# Antibody Changes Against an RNHCP Domain-Containing Protein

The target is an RNHCP domain-containing protein from the Terrabacteria group.

Target sequence: MSHSGTPISRLSTFTCVRCGLTVCVTTPDAVPRTHCPNCLAGRHGRCDARTHPIAVAVQRDGDWMLIHRCTGCDRLEAGPVASDDNQLLLIRIAVKPLAQPPFPLEHLAHL

Starting antibody Fv, numbered sequentially along each chain: VH: QVQLVQSGAEVKKPGASVKVSCKAFGYTSTDVRMHWVRQAPGQGLEWVGWISIDDGKTNYAQKFQGRVTMTRDTSISTAYMELSRLRSDDTAVYYCARAIDEPGILPIWGQGTMVTVSS VL: DIQMTQSPSSVSASVGDRVTIACRASESIDFFLNWYQQRPGKAPQLLIYAATRLQSGVPSRFSGSGSGTDFTLTINSLQPEDFATYYCQQGQSPPFTFGGGTKLEIK

Every structure and binding outcome here is computed, not measured.

## Mutant 1

Heavy-chain Trp50 rests against target Asp74. Change Trp50 to Arg: is predicted binding stronger or weaker?

Prediction: Neither; about equal. Arg50 forms a salt bridge with Asp74, but the pose shifts and light-chain Phe32 leaves target Glu77, perhaps offsetting the gain. The starting antibody remains the reference, our best design so far.

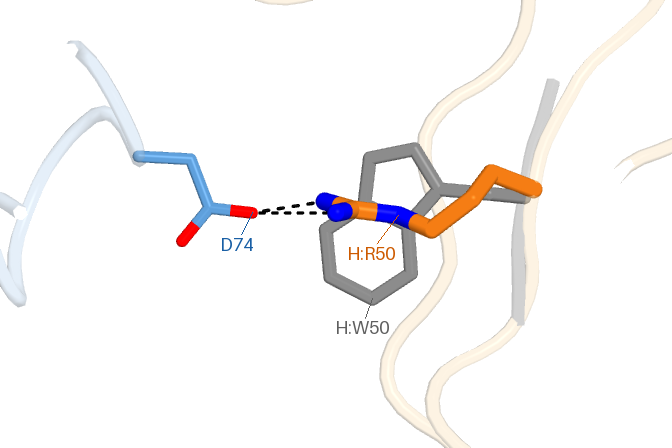
Heavy-chain Trp50 to Arg, with the old side chain gray, the new one orange and target Asp74 blue. In every panel, a dashed line is a polar contact in that particular model; only those that persist from model to model count as bonds in the text.

## Mutant 2

Heavy-chain Asp101 touches target Pro97, while light-chain Gln92 lies against target Arg75 and Leu76, hydrogen-bonding to both. What does changing Asp101 to Gly and Gln92 to Asp do to modelled binding?

Prediction: It impairs binding. No reliable pose emerges, and this pair alone cannot show which change is responsible.

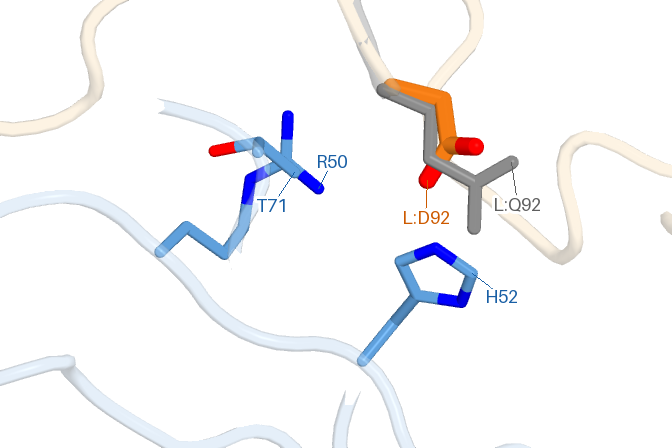
Light-chain Gln92 to Asp, with target Arg50, His52 and Thr71 and the old binder overlaid on the new pose.

## Mutant 3

Now change only light-chain Gln92 to Asp, at that same contact with target Arg75 and Leu76. Does this damage predicted binding?

Prediction: It does; binding suffers. The antibody's placement is uncertain. An acid might seem suited to Arg75, but glutamine's reach and hydrogen-donating amide probably matter more.

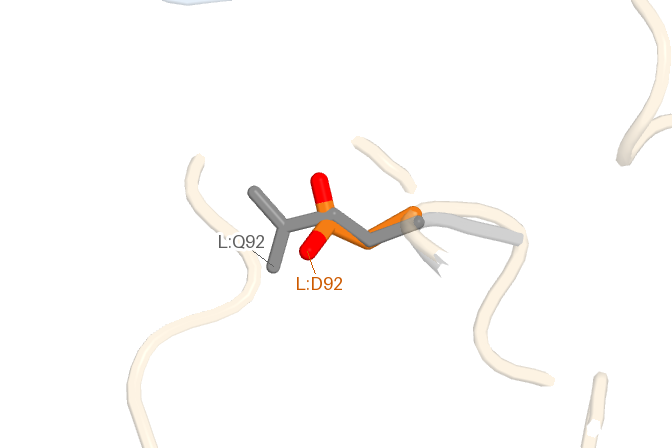
Light-chain Gln92 to Asp, with the old binder overlaid on the new pose and no target residue close enough to draw.

## Mutant 4

Light-chain Phe31 sits against target Ala57, Ile67 and Ala78. With Phe31 to Trp, should we expect stronger or weaker binding?

Prediction: Weaker. The complex cannot be modelled with confidence. This hydrophobic patch may lack room for the larger ring system.

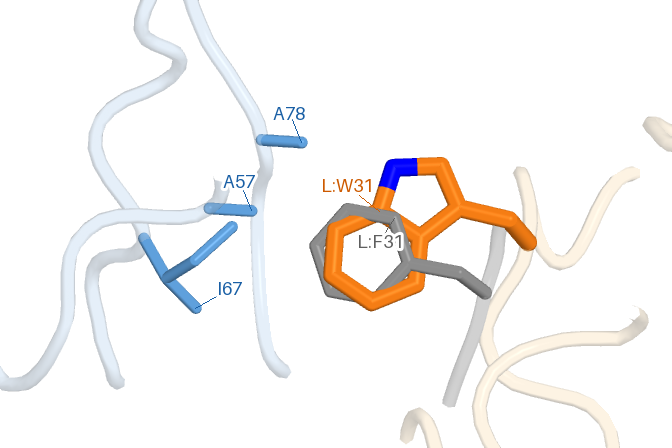
Light-chain Phe31 to Trp, with target Ala57, Ile67 and Ala78.

## Mutant 5

Light-chain Ser28 grazes target Arg75, and light-chain Gln92 hydrogen-bonds to target Arg75 and Leu76. How do Ser28 to Gln and Gln92 to Asn together affect computed binding?

Prediction: They impair it, leaving the pose unresolved. Asparagine, like aspartate, may be too short at position 92, though the other change could contribute.

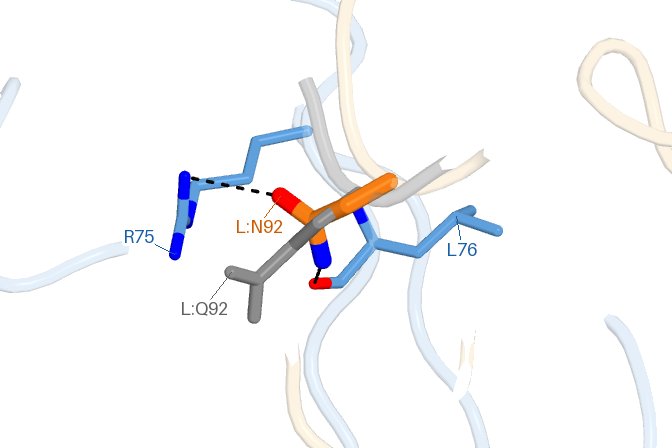
Light-chain Gln92 to Asn, with target Arg75 and Leu76.

## Mutant 6

Heavy-chain Asp101 leans on target Pro97. Does Asp101 to Glu harm modelled binding?

Prediction: It doesn't; binding is stable. Glu101 makes a salt bridge with target Lys96 instead, while the pose shifts and light-chain Phe32 loses target Glu77. The trade appears even, and the reference stays.

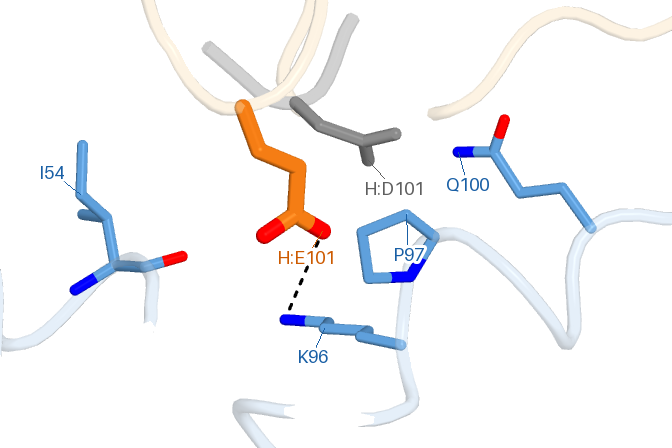
Heavy-chain Asp101 to Glu, with target Ile54, Lys96, Pro97 and Gln100.

## Mutant 7

Light-chain Arg53 hydrogen-bonds to the backbone of target Val58. Which word fits predicted binding after Arg53 to Lys: stronger or weaker?

Prediction: Neither; about equal. Lys53 only brushes Val58, the pose moves, and light-chain Phe32 again loses target Glu77. The hydrogen bond seems dispensable, but the change is not kept.

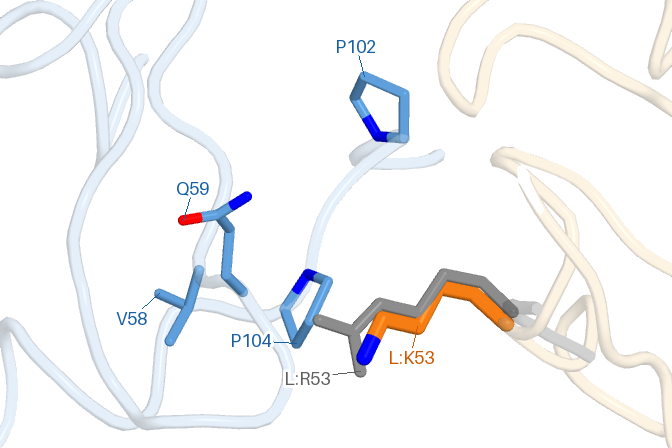
Light-chain Arg53 to Lys, with target Val58, Gln59, Pro102 and Pro104.

## Mutant 8

Light-chain Phe32 nestles among target Ile67, Leu76, Glu77 and Ala78. What does Phe32 to Trp do to computed binding?

Prediction: It impairs binding. No dependable arrangement appears, plausibly because tryptophan crowds a site that phenylalanine already fills.

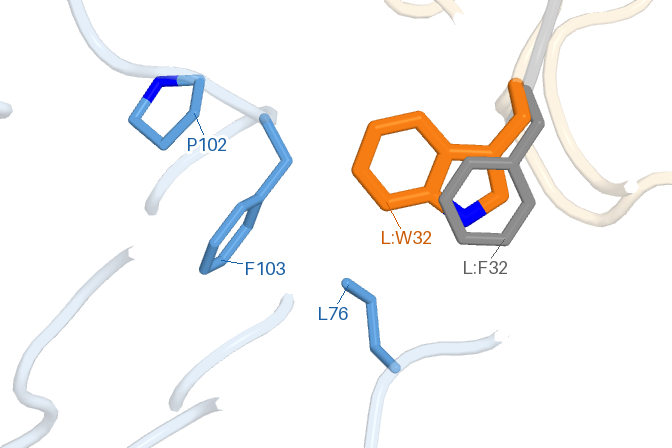
Light-chain Phe32 to Trp, with target Leu76, Pro102 and Phe103 and the old binder overlaid on the new pose.

## Mutant 9

Heavy-chain Asn59 makes glancing contact with target Asp74. Does Asn59 to Met damage predicted binding?

Prediction: It does; binding suffers. The pose becomes doubtful. A longer, nonpolar side chain may be a poor neighbour for that exposed acid.

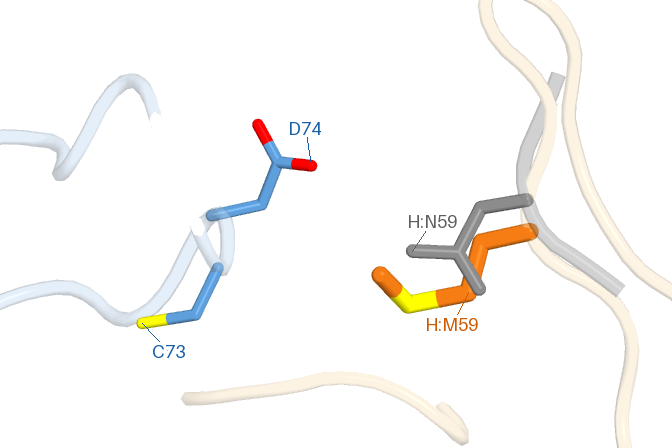
Heavy-chain Asn59 to Met, with target Cys73 and Asp74.

## Mutant 10

Return to heavy-chain Asp101, against target Pro97. With Asp101 to Gly alone, is modelled binding stronger or weaker?

Prediction: Stronger. Gly101 holds no lasting contact, but heavy-chain Glu102 now meets target Leu76, while light-chain Phe32 releases target Glu77. Removing the acid may spare the cost of burying a charge, or let the loop resettle. This mutant becomes the reference.

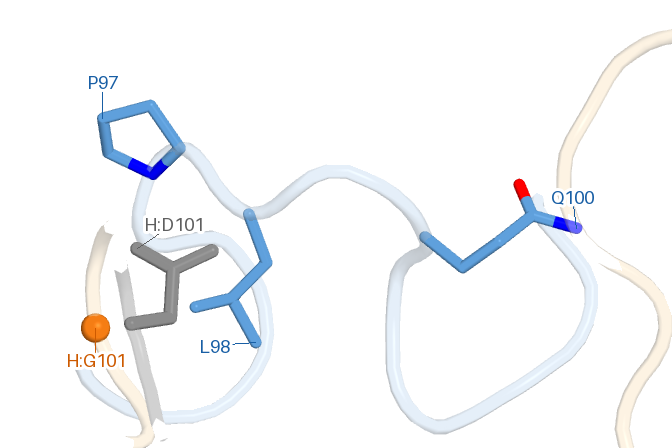
Heavy-chain Asp101 to Gly, with target Pro97, Leu98 and Gln100.

## Mutant 11

In the same loop, CDR-H3, heavy-chain Pro103 contacts target Leu76. What does Pro103 to Leu do to predicted binding?

Prediction: It greatly enhances binding. Leu103 settles against target Ile54, Ala55 and Ile67, and heavy-chain Glu102 trades Leu76 for a salt bridge with target Arg69. Leucine likely covers hydrophobic surface that proline cannot reach, while freeing the backbone. This is the new reference.

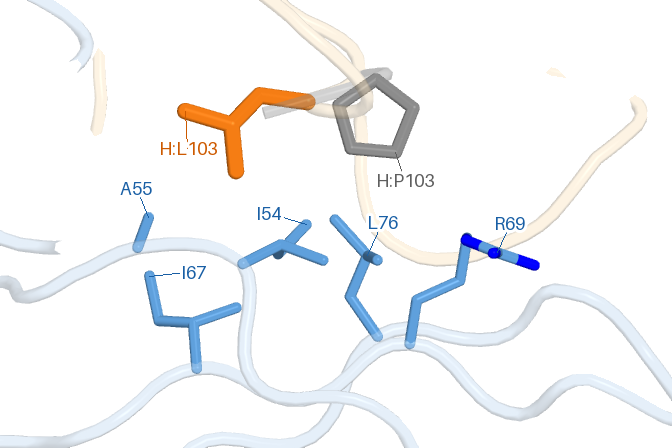
Heavy-chain Pro103 to Leu, with target Ile54, Ala55, Ile67, Arg69 and Leu76.

## Mutant 12

Heavy-chain Ser29 skims target Gln100; light-chain Phe32 covers target Ile67, Leu76 and Ala78. Do Ser29 to Asp and Phe32 to Val together harm computed binding?

Prediction: They do; binding suffers badly, with no trustworthy pose. Valine may underfill the site that tryptophan seems to crowd, although neither change is tested alone.

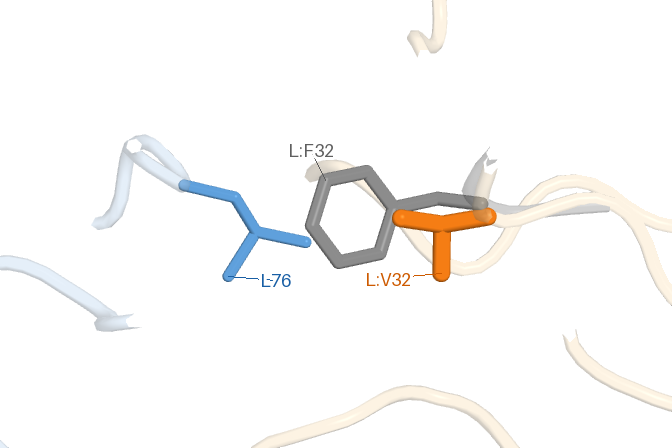
Light-chain Phe32 to Val, with target Leu76 and the old binder overlaid on the new pose.

## Mutant 13

Light-chain Asp30 just reaches target Ala78. After Asp30 to Asn, should we expect stronger or weaker binding?

Prediction: Neither; about equal. Asn30 keeps the same faint contact, suggesting that charge matters little here. The reference keeps Asp30.

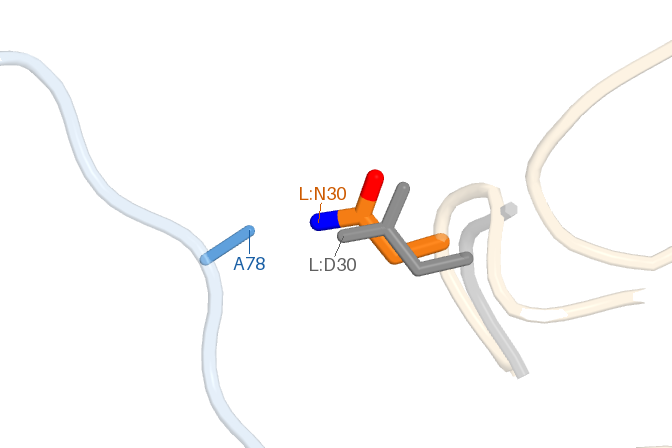
Light-chain Asp30 to Asn, with target Ala78.

## Mutant 14

Light-chain Ser93 lies against target Arg75. How does Ser93 to Trp affect modelled binding?

Prediction: It impairs binding. Trp93 keeps that contact and hydrogen-bonds to the backbone of target Cys73. Heavy-chain Glu102 gains a hydrogen bond to target His52, and light-chain Gln92 gains packing against target Leu76. However, light-chain Glu27 loses its salt bridge to Arg75, which may outweigh these additions.

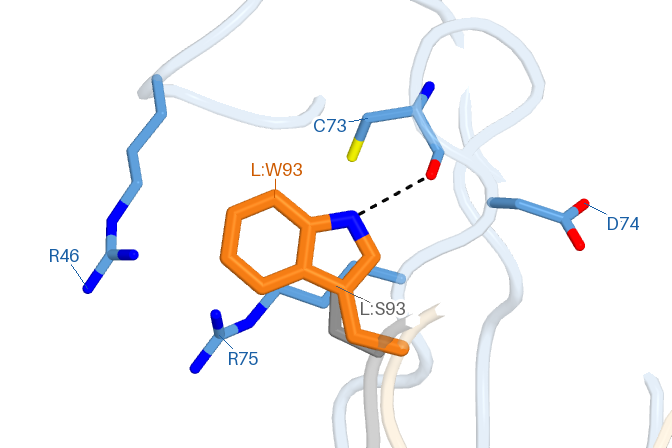
Light-chain Ser93 to Trp, with target Arg46, Cys73, Asp74 and Arg75.

## Mutant 15

Stay beside target Arg75 and change light-chain Ser93 to Lys. Does this damage predicted binding?

Prediction: It does; binding suffers severely. Lys93 brings a positive charge against Arg75, making repulsion the likely cause. Heavy-chain Leu103 also loses target Ile67.

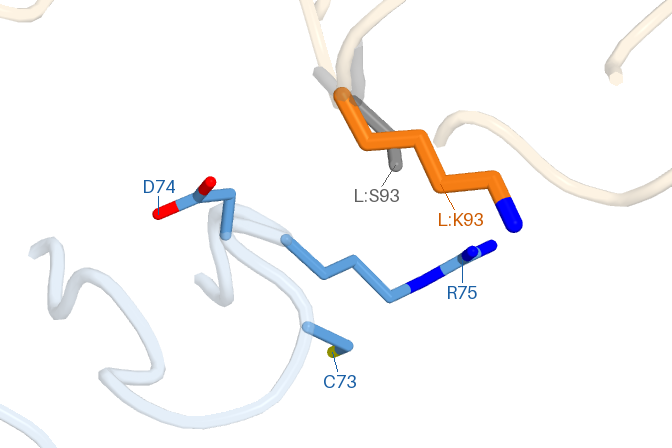
Light-chain Ser93 to Lys, with target Cys73, Asp74 and Arg75.

## Mutant 16

At the same contact with target Arg75, change light-chain Ser93 to Pro. Is computed binding stronger or weaker?

Prediction: Much weaker. The antibody finds no convincing placement. Proline may distort the loop that presents light-chain Gln92 to the target.

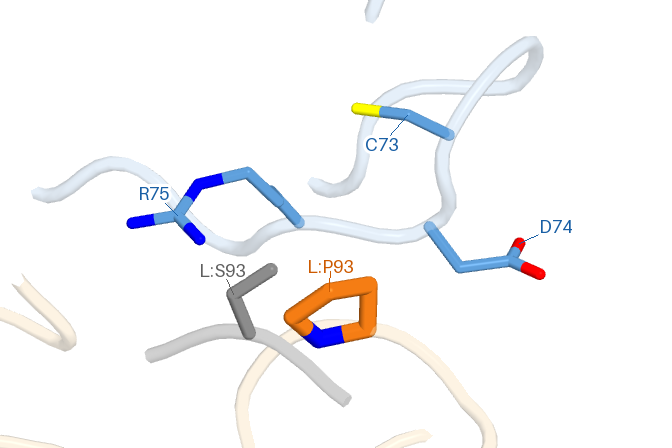
Light-chain Ser93 to Pro, with target Cys73, Asp74 and Arg75.

## Mutant 17

Heavy-chain Ser52 has no consistent contact with the target. What does Ser52 to Asp do to predicted binding?

Prediction: It impairs binding. Asp52 has no regular partner either, so the contacts do not explain the result.

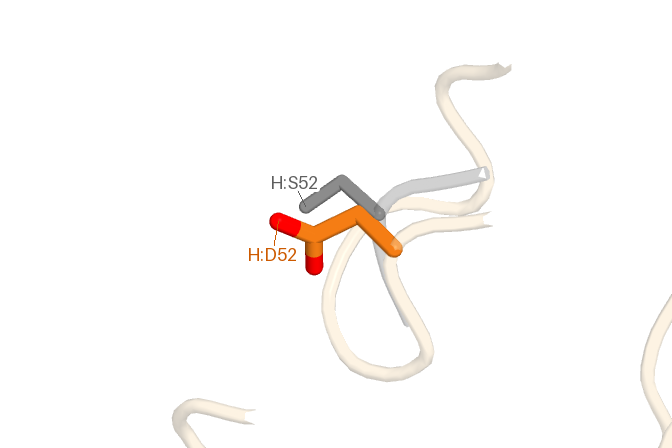
Heavy-chain Ser52 to Asp, with no target residue close enough to draw.

## Mutant 18

Heavy-chain Val32 lightly touches target Gln100, to which the backbone of heavy-chain Gly101 now hydrogen-bonds. Do Val32 to Tyr and Gly101 to Leu together harm modelled binding?

Prediction: They don't; binding improves. Tyr32 still only brushes Gln100, while Leu101 lies across target Lys96, Pro97 and Gln100. That added packing is a plausible reason, but the two changes cannot be credited separately. Both are kept.

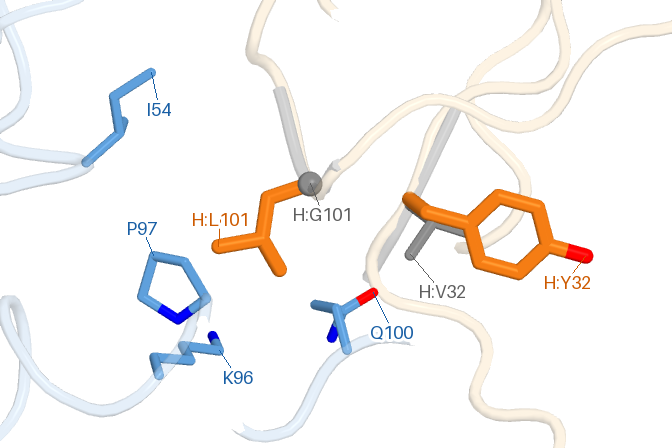
Heavy-chain Gly101 to Leu and Val32 to Tyr, with target Ile54, Lys96, Pro97 and Gln100.

## What the target wants

Mutant 18 is the best overall, predicted to bind far better than the start. It differs by heavy-chain Val32 to Tyr, Asp101 to Leu and Pro103 to Leu.

Final sequence: VH: QVQLVQSGAEVKKPGASVKVSCKAFGYTSTDYRMHWVRQAPGQGLEWVGWISIDDGKTNYAQKFQGRVTMTRDTSISTAYMELSRLRSDDTAVYYCARAILELGILPIWGQGTMVTVSS VL: DIQMTQSPSSVSASVGDRVTIACRASESIDFFLNWYQQRPGKAPQLLIYAATRLQSGVPSRFSGSGSGTDFTLTINSLQPEDFATYYCQQGQSPPFTFGGGTKLEIK

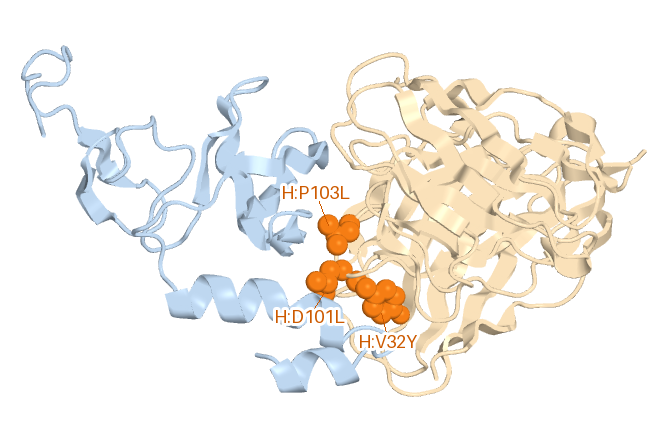
The final complex, with the target pale blue, the binder pale orange and side chains that differ from the start as orange spheres.

In the heavy chain, the predictions favor a hydrophobic CDR-H3 around one well-placed acid. Leu103 covers target Ile54 and Ala55, Glu102 pairs with target Arg69, and position 101 does better uncharged beside the target helix at Lys96 and Pro97. Outside that loop, heavy-chain Asp31 and Arg33 form salt bridges with target Lys96 and Asp74, respectively.

In the light chain, they favor phenylalanine at 31 and 32 over the patch around target Ile67 and Ala78. Around target Arg75, they favor a hydrogen-bonding Gln92, a small Ser93 and an intact salt bridge from Glu27.

They argue against tryptophan at light-chain 31 or 32, a shorter side chain at 92, and bulk, positive charge or proline at 93, as well as heavy-chain Asp52 and Met59.